# Mutating a minibinder against a Metallosphaera GINS protein

The target is a GINS subunit domain-containing protein from Metallosphaera.

Target sequence: MINVRYRALKRLMRTRKKKVEVLDDILSIDLGLEEVRLTKGNQQELPIWLIDILESEGYVTQSTVSREEISKYLYQEKQNLTVPASLVQIPWDFYNRTRNTLVKLSSSIDPRDIENVKRISYMVNEITRIRLRKIVQLASLNISDQNLINRMTPEENLVFQDLRRSLSILTGENDGNSTN

Starting minibinder: MFKSKKQQKVDKEQEEYDNFIDDLLEEYDTIEEKLEVYKEARETFFLGAGDDKELYEKIEEYFPTRKGVIKLLKES

This is the structural model for those sequences.
């Protein structure tokens, strides 16, 4: 069943909307219940599944995450390594954006882009490691503070909820509610 | 009627989205398995929707409660 949860999350995340820059006009895309029109030069919000199709065809481009923005998140996370409630608010699509940035840079023949792939990968791995440590600690404390949970990406929240549930069995915080 | 290659890709992705739950349930044999899979998928959809109110409302509209699913499966 863990595979089911990750598959469902992956599918749902593709329906969430992101802002993109339109590179070329499209008069109409029929989505059944709605119709989408692209006007060159505009920024528009589109579901990720549609963005993937349109970007591969050159009609839109997603904003990349700059090395400076990633470095800022890493700096903020490092300020309080041992304080789980210090989890930094990051964008809900952070991991999707960094992955897309790395894919774009990895397809480049410019040696500077290849070096940036290494630097960005390192920083994202460090951010992930620090955040996971904080999230595991929050789960072991059985935290239900929605403000802290909202700082997690959907992927992190899924892991957090699974961990919290499992760890609560070990800590003796069982409830009478049947969940499985 | 002929559709552009771009529209064909869009149509295919929408069909995969619309059929996701049904296709997922078909991978499992027993009613008990299907109900557990449905519950897990639905709960994960709400988690993934986060603060996106429009998406949350669509999930509520299209995904009945676990009890409703059990009733539907038993009657089919």
């Amino acid at each position: 069943m863990i595979n089911v949860r990750y598959r469902a999350l992956k599918r749902l995340m593709r329906t969430r909307k992101k802002k993109v820059e339109v590179l070329d006009d499209i008069l109409s895309i029929d989505l059944g219940l709605e119709e989408v029109r692209l006007t060159k030069g505009n920024q528009q919000e589109l579901p990720i599944w549609l963005i993937d199709i349109l970007e591969s065809e050159g009609y839109v481009t997603q904003s990349t995450v700059s090395r400076e923005e990633i470095s800022k998140y890493l700096y903020q996370e490092k300020q309080n390594l041992t304080v789980p409630a210090s989890l930094v608010q990051i964008p809900w699509d952070f991991y999707n954006r960094t992955r897309n940035t790395l894919v774009k840079l990895s397809s480049s023949i410019d040696p500077r882009d290849i070096e940036n792939v290494k630097r960005i990968s390192y920083m994202v791995n460090e951010i992930t490691r620090i955040r996971l440590r904080k999230i595991v600690q929050l789960a072991s404390l059985n935290i239900s503070d929605q403000n802290l949970i909202n700082r997690m990406t959907p992927e992190e929240n899924l892991v957090f909820q699974d961990l919290r549930r499992s760890l609560s069995i070990l800590t003796g915080e069982n409830d009478g509610n049947s969940t499985n | 009627m002929f559709k552009s290659k771009k529209q064909q890709k869009v149509d295919k992705e929408q069909e995969e989205y619309d059929n996701f739950i049904d296709d997922l349930l078909e991978e499992y044999d027993t009613i008990e398995e299907k109900l557990e899979v449905y519950k897990e998928a639905r709960e994960t959809f709400f988690l993934g929707a986060g603060d996106d109110k429009e998406l949350y409302e669509k999930i509520e509209e299209y995904f009945p409660t676990r009890k409703g699913v059990i009733k539907l499966l038993k009657e089919s």

All structures and mutation effects here are computed predictions, not measurements.

## V10I/E40S/G50F

What does V10I/E40S/G50F do to the starting design?

Prediction: The modelled interaction gets much weaker, and the binder cannot be reliably placed. Originally, V10 in helix 1 nestles against target I29 and W49, E40 in helix 2 forms a salt bridge with target R5, and loop residue G50 grazes target R16. Serine removes the charge while the other mutations add bulk, so any could be responsible.

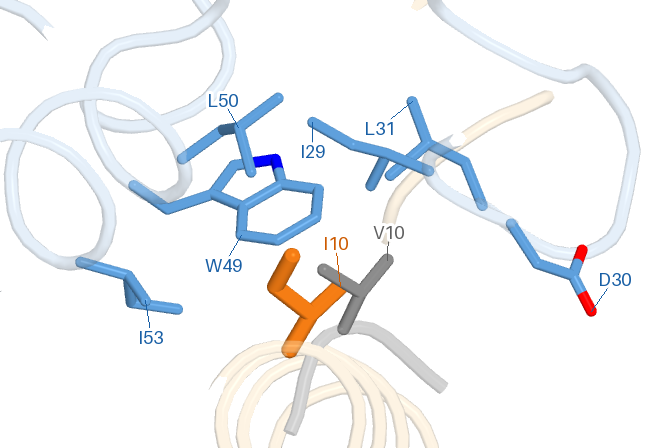
V10I near target I29 and W49, with the old side chain gray, the new one orange and target residues blue. In every panel, a dashed line is a polar contact in that particular model; the text goes by what most predictions agree on, which may be fewer bonds.

## A49Q/I59V

How does A49Q/I59V fare?

Prediction: It greatly weakens the modelled interaction, leaving no dependable complex. A49 in helix 2 lightly touches target L12 and R16, and I59 in helix 3 rests on that same leucine. Glutamine may crowd the site, or the shorter valine may cover it less well.

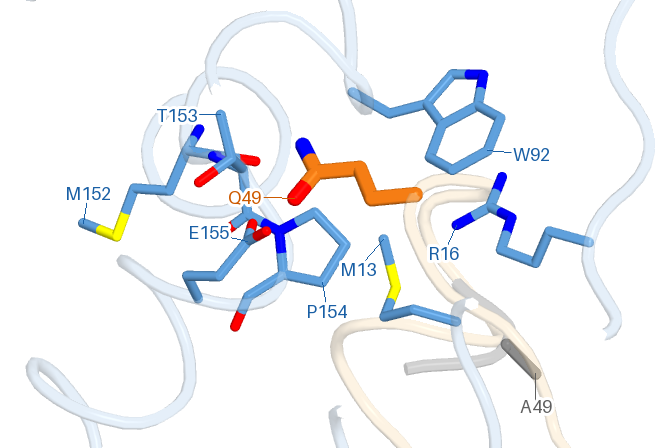
A49Q, overlaid on the earlier design's pose, near target M13, R16 and P154.

## E13N/F20T/D51N

What follows from E13N/F20T/D51N?

Prediction: A far weaker modelled interaction results, with no clear docking position. The neutral asparagines give up salt bridges from binder E13 to target R11 and R14, and from binder D51 to target R16. Threonine also replaces the F20 ring, which lies across target R7, A8 and R11. These losses cannot be weighed separately here.

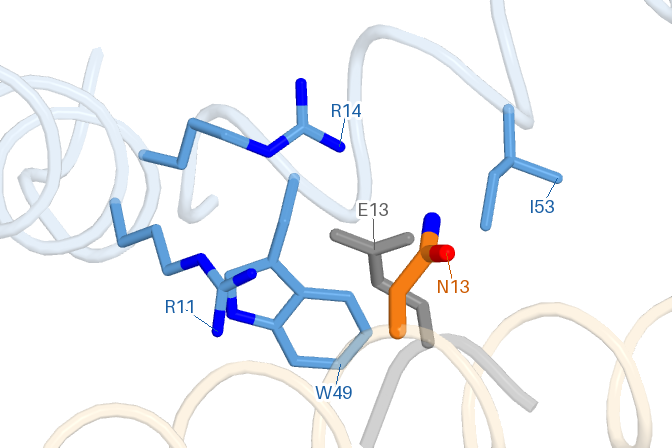
E13N beside target R11, R14 and W49.

## E13R/F45T

Does E13R/F45T make a difference?

Prediction: The modelled interaction weakens sharply, and the binder's position becomes uncertain. Arginine at binder position 13 would face the positive charges of target R11 and R14, probably turning attraction into repulsion. In helix 2, threonine offers much less hydrophobic surface than F45 presents to target A8 and L12.

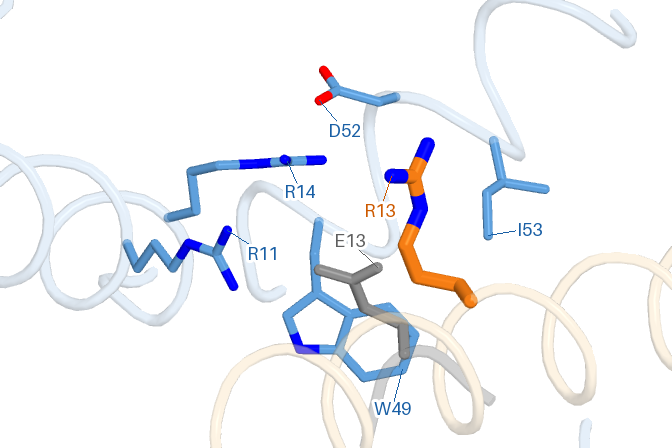
E13R with target R11, R14, W49 and D52.

## E13Y/L47K

What happens with E13Y/L47K?

Prediction: This variant's modelled interaction is far weaker, without a trustworthy arrangement of the chains. Tyrosine might lie against target W49, but it cannot replace the salt bridges of binder E13. L47 in helix 2 sits against target P154, N157 and L158, a largely nonpolar patch likely to suit leucine better than charged lysine.

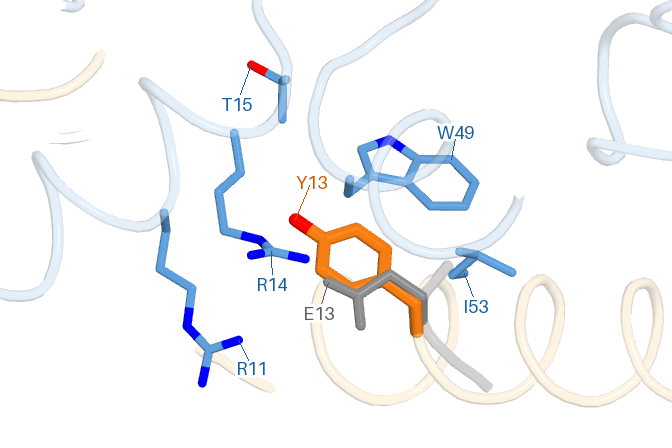
E13Y near target R11, R14 and W49.

## E16Q/G48E/D51Q

Where does E16Q/G48E/D51Q lead?

Prediction: It makes the modelled interaction much weaker, and no reliable contacts emerge. Beforehand, binder E16 skims target R11, while target R16 is held by both binder D51 and a hydrogen bond from the binder's G48 backbone. Adding a side chain at position 48 could disturb that close approach, though two charges are removed at the same time.

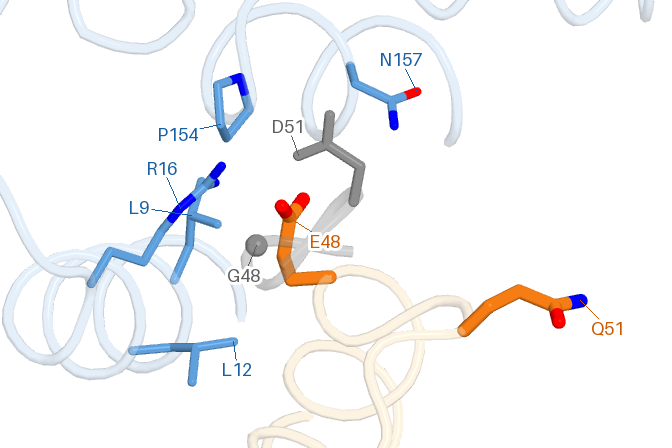
G48E and D51Q with target L12, R16 and P154.

## Y38F/D51N/Y56K

What is the effect of Y38F/D51N/Y56K?

Prediction: The modelled interaction gets stronger, and this becomes the best design so far, carrying all three mutations forward. Binder positions 38 and 56, in helices 2 and 3, have no lasting target contact before or after. In the loop, D51N trades the salt bridge with target R16 for a faint touch on target N150, so that bridge appears dispensable.

Elsewhere, binder Y17 gains a hydrogen bond to target R14 and contact with target W49, binder E40 meets target M1, and binder E13 loses its bridge to target R11. A small resettling of the helices may explain the gain, but no single mutation can be credited.

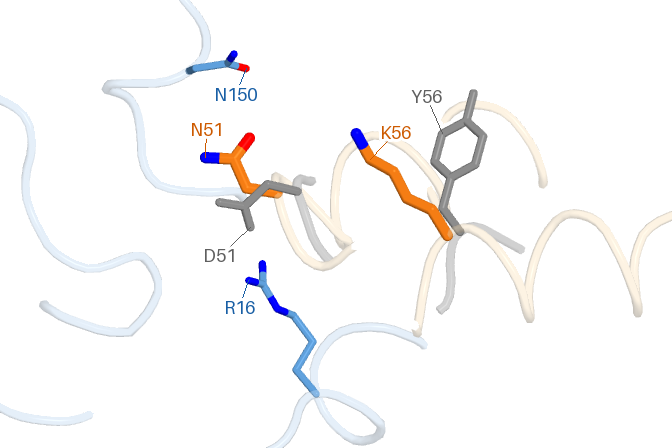
D51N and Y56K, shown with target R16 and N150.

## Q7R/F20P/A41E

How does the best design so far respond to Q7R/F20P/A41E?

Prediction: Its modelled interaction becomes far weaker, with no convincing placement. Proline removes the F20 ring from target R7, A8 and R11 and may kink helix 1. The variant also replaces Q7, which hydrogen-bonds to the backbone of target D30, and puts a charge where A41 brushes the nonpolar target residues V4 and A8.

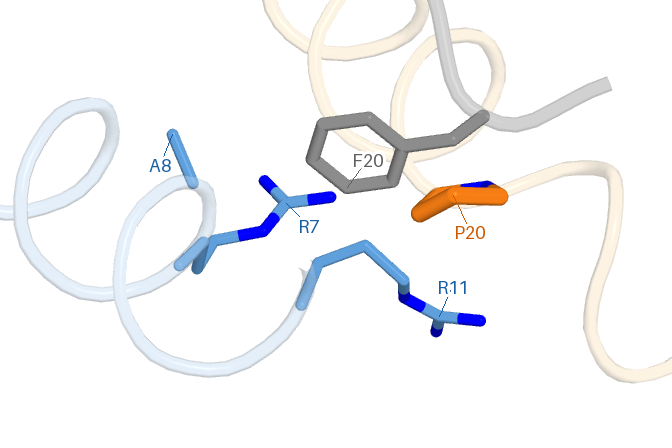
F20P, overlaid on the earlier design's pose, facing target R7, A8 and R11.

## Y17F/F20H/E27A

What comes of Y17F/F20H/E27A?

Prediction: A large weakening of the modelled interaction follows, and the complex is poorly defined. All three positions lie in helix 1 and meet target arginines. Phenylalanine lacks the hydroxyl for bonding to target R14, histidine offers a smaller, more polar ring to target R7, A8 and R11, and alanine cannot keep E27's salt bridge with target R7.

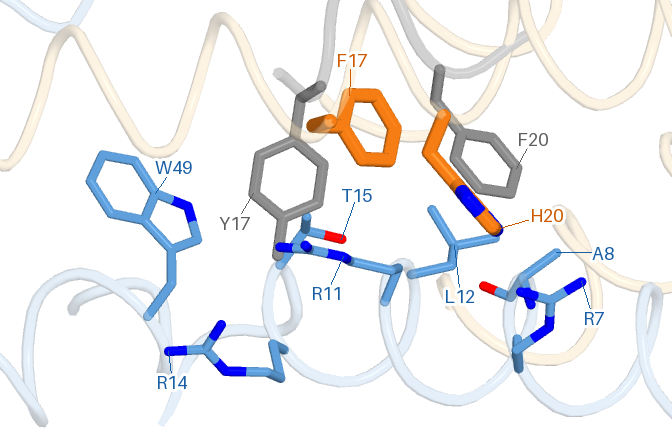
Y17F and F20H along target R7, A8, R11 and R14.

## E27Q/E33L/E36L

How does E27Q/E33L/E36L compare with the best design so far?

Prediction: The modelled interaction is much weaker, and the binder has no dependable position. E27Q neutralizes the partner of target R7. In helix 2, E36 rests against target M1, while E33 has no consistent partner. Removing three negative charges plausibly reduces attraction to this arginine-rich surface.

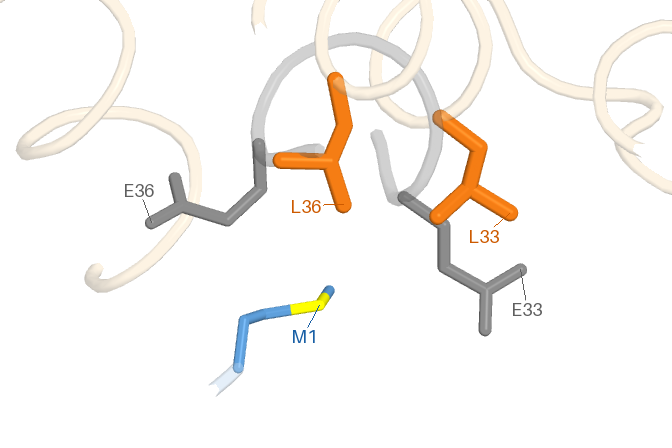
E33L and E36L, overlaid on the earlier design's pose, with target M1.

## Y17F/L24Q/E43D

What does Y17F/L24Q/E43D change?

Prediction: The modelled interaction gets weaker. Binder F17 still touches target R11 and T15, but loses tyrosine's hydrogen bond to target R14 and its contact with target W49. The shorter D43 gives up a marginal touch on target R165, and binder E40 leaves target M1.

A new hydrogen bond from binder Q24 to target R7 and a restored bridge from binder E13 to target R11 do not compensate. The tyrosine hydroxyl may therefore matter, although its effect is not isolated.

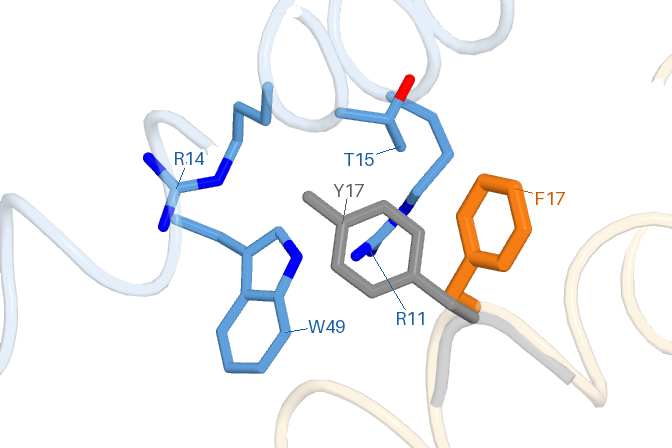
Y17F among target R11, R14, T15 and W49.

## E13Y/T44W

How does E13Y/T44W turn out?

Prediction: The pair leaves the modelled interaction far weaker and the docking uncertain. T44 in helix 2 fits against target R5, A8 and L9, where tryptophan is probably too large. E13Y also removes the charge that pairs with target R14.

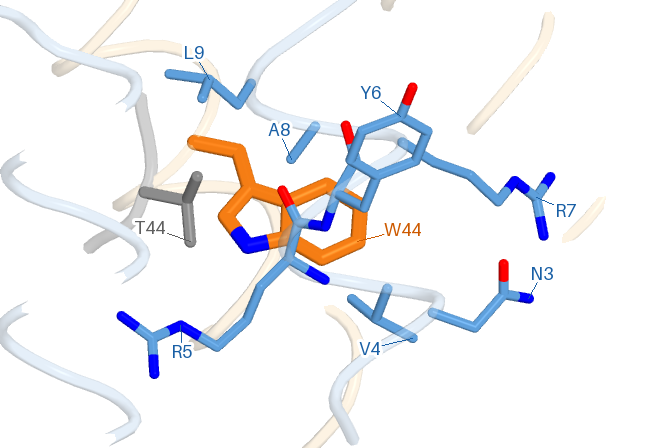
T44W, overlaid on the earlier design's pose, against target R5, A8 and L9.

## E36M/E40D/F45Y

What results from E36M/E40D/F45Y?

Prediction: The modelled interaction weakens greatly, with no reliable structure for the complex. Methionine removes a negative charge beside target M1, and aspartate may be too short to preserve E40's bridge to target R5. F45Y adds a hydroxyl near target A8 and L12, whose side chains offer it no hydrogen bond.

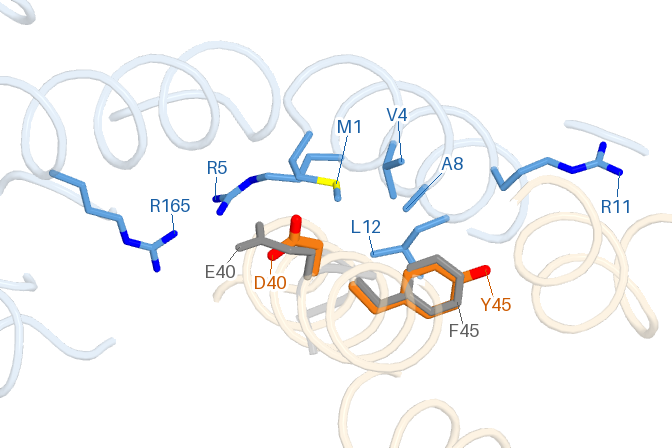
E40D and F45Y with target R5, A8, L12 and R165.

## P64A/E75D

What happens with P64A/E75D?

Prediction: The modelled interaction gets much stronger, and both mutations join the best design so far. Neither position, in helices 3 and 4 respectively, holds a target contact before or after. Binder E40 loses target M1, and binder K58 comes near the like-charged target K17, so the contacts do not explain the gain. Replacing proline with helix-friendly alanine may steady the fold, but its effect cannot be separated from that of E75D.

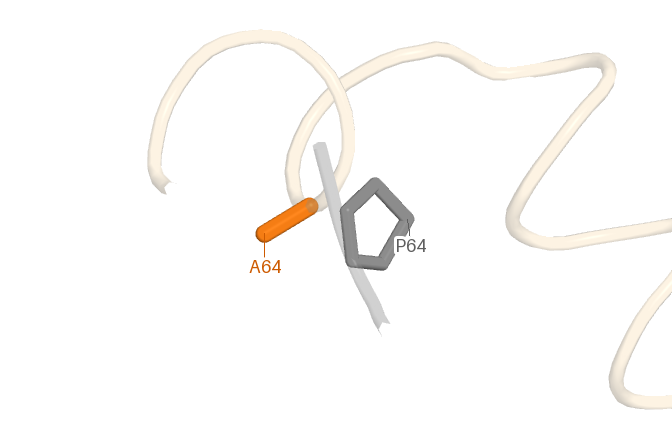
P64A, with no target residue close enough to draw.

## Q7E/L47K

How does Q7E/L47K affect the design?

Prediction: It yields a far weaker modelled interaction and no credible placement. Q7E puts a negative charge beside target D30 and removes the amide that probably donates the hydrogen bond to its backbone. L47K again brings a charge to the patch around target P154 and L158. Both variants containing it fare poorly, though neither tests it alone.

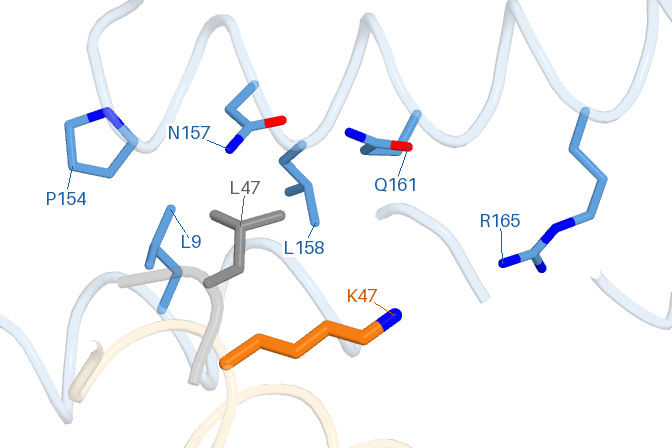
L47K near target P154, N157 and L158.

## The resulting design

The best design overall carries Y38F/D51N/Y56K/P64A/E75D. Its interface is confidently predicted, and its modelled interaction is much stronger than the starting design's.

Final sequence: MFKSKKQQKVDKEQEEYDNFIDDLLEEYDTIEEKLEVFKEARETFFLGAGNDKELKEKIEEYFATRKGVIKLLKDS

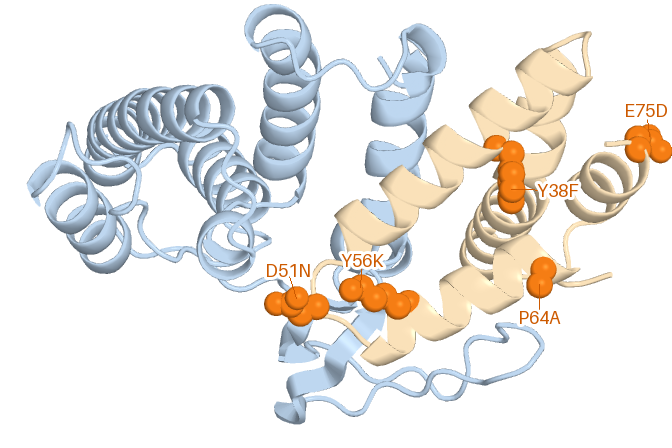
The whole final complex, with the target pale blue, the binder pale orange and side chains that differ from the start as orange spheres.

## What does this target want from a binder?

The predictions favor an interface carried mainly by two helices. In helix 1, Q7 and Q14 offer amides to the backbone of target D30 and L31, and nonpolar V10 meets target I29 and W49. Y17 and F20 lay aromatic rings along the target's arginine-rich helix, with the tyrosine also bonding to target R14. Helix 2 supplies compact T44, hydrophobic F45 for target A8 and L12, L47 for target P154 and L158, and the G48 backbone for target R16.

Glutamates complement the target's positive charge: in the final model, binder E16 pairs with target R11, binder E27 with target R7, and binder E40 with target R5 and R165.

Because mutations always come in groups, advice on single positions is inference. The predictions disfavor replacing E13, E27, E40, F20 or F45, enlarging T44 or G48, and putting lysine at position 47. They favor preserving that face while adjusting the scaffold around it, where four of the five retained mutations lie.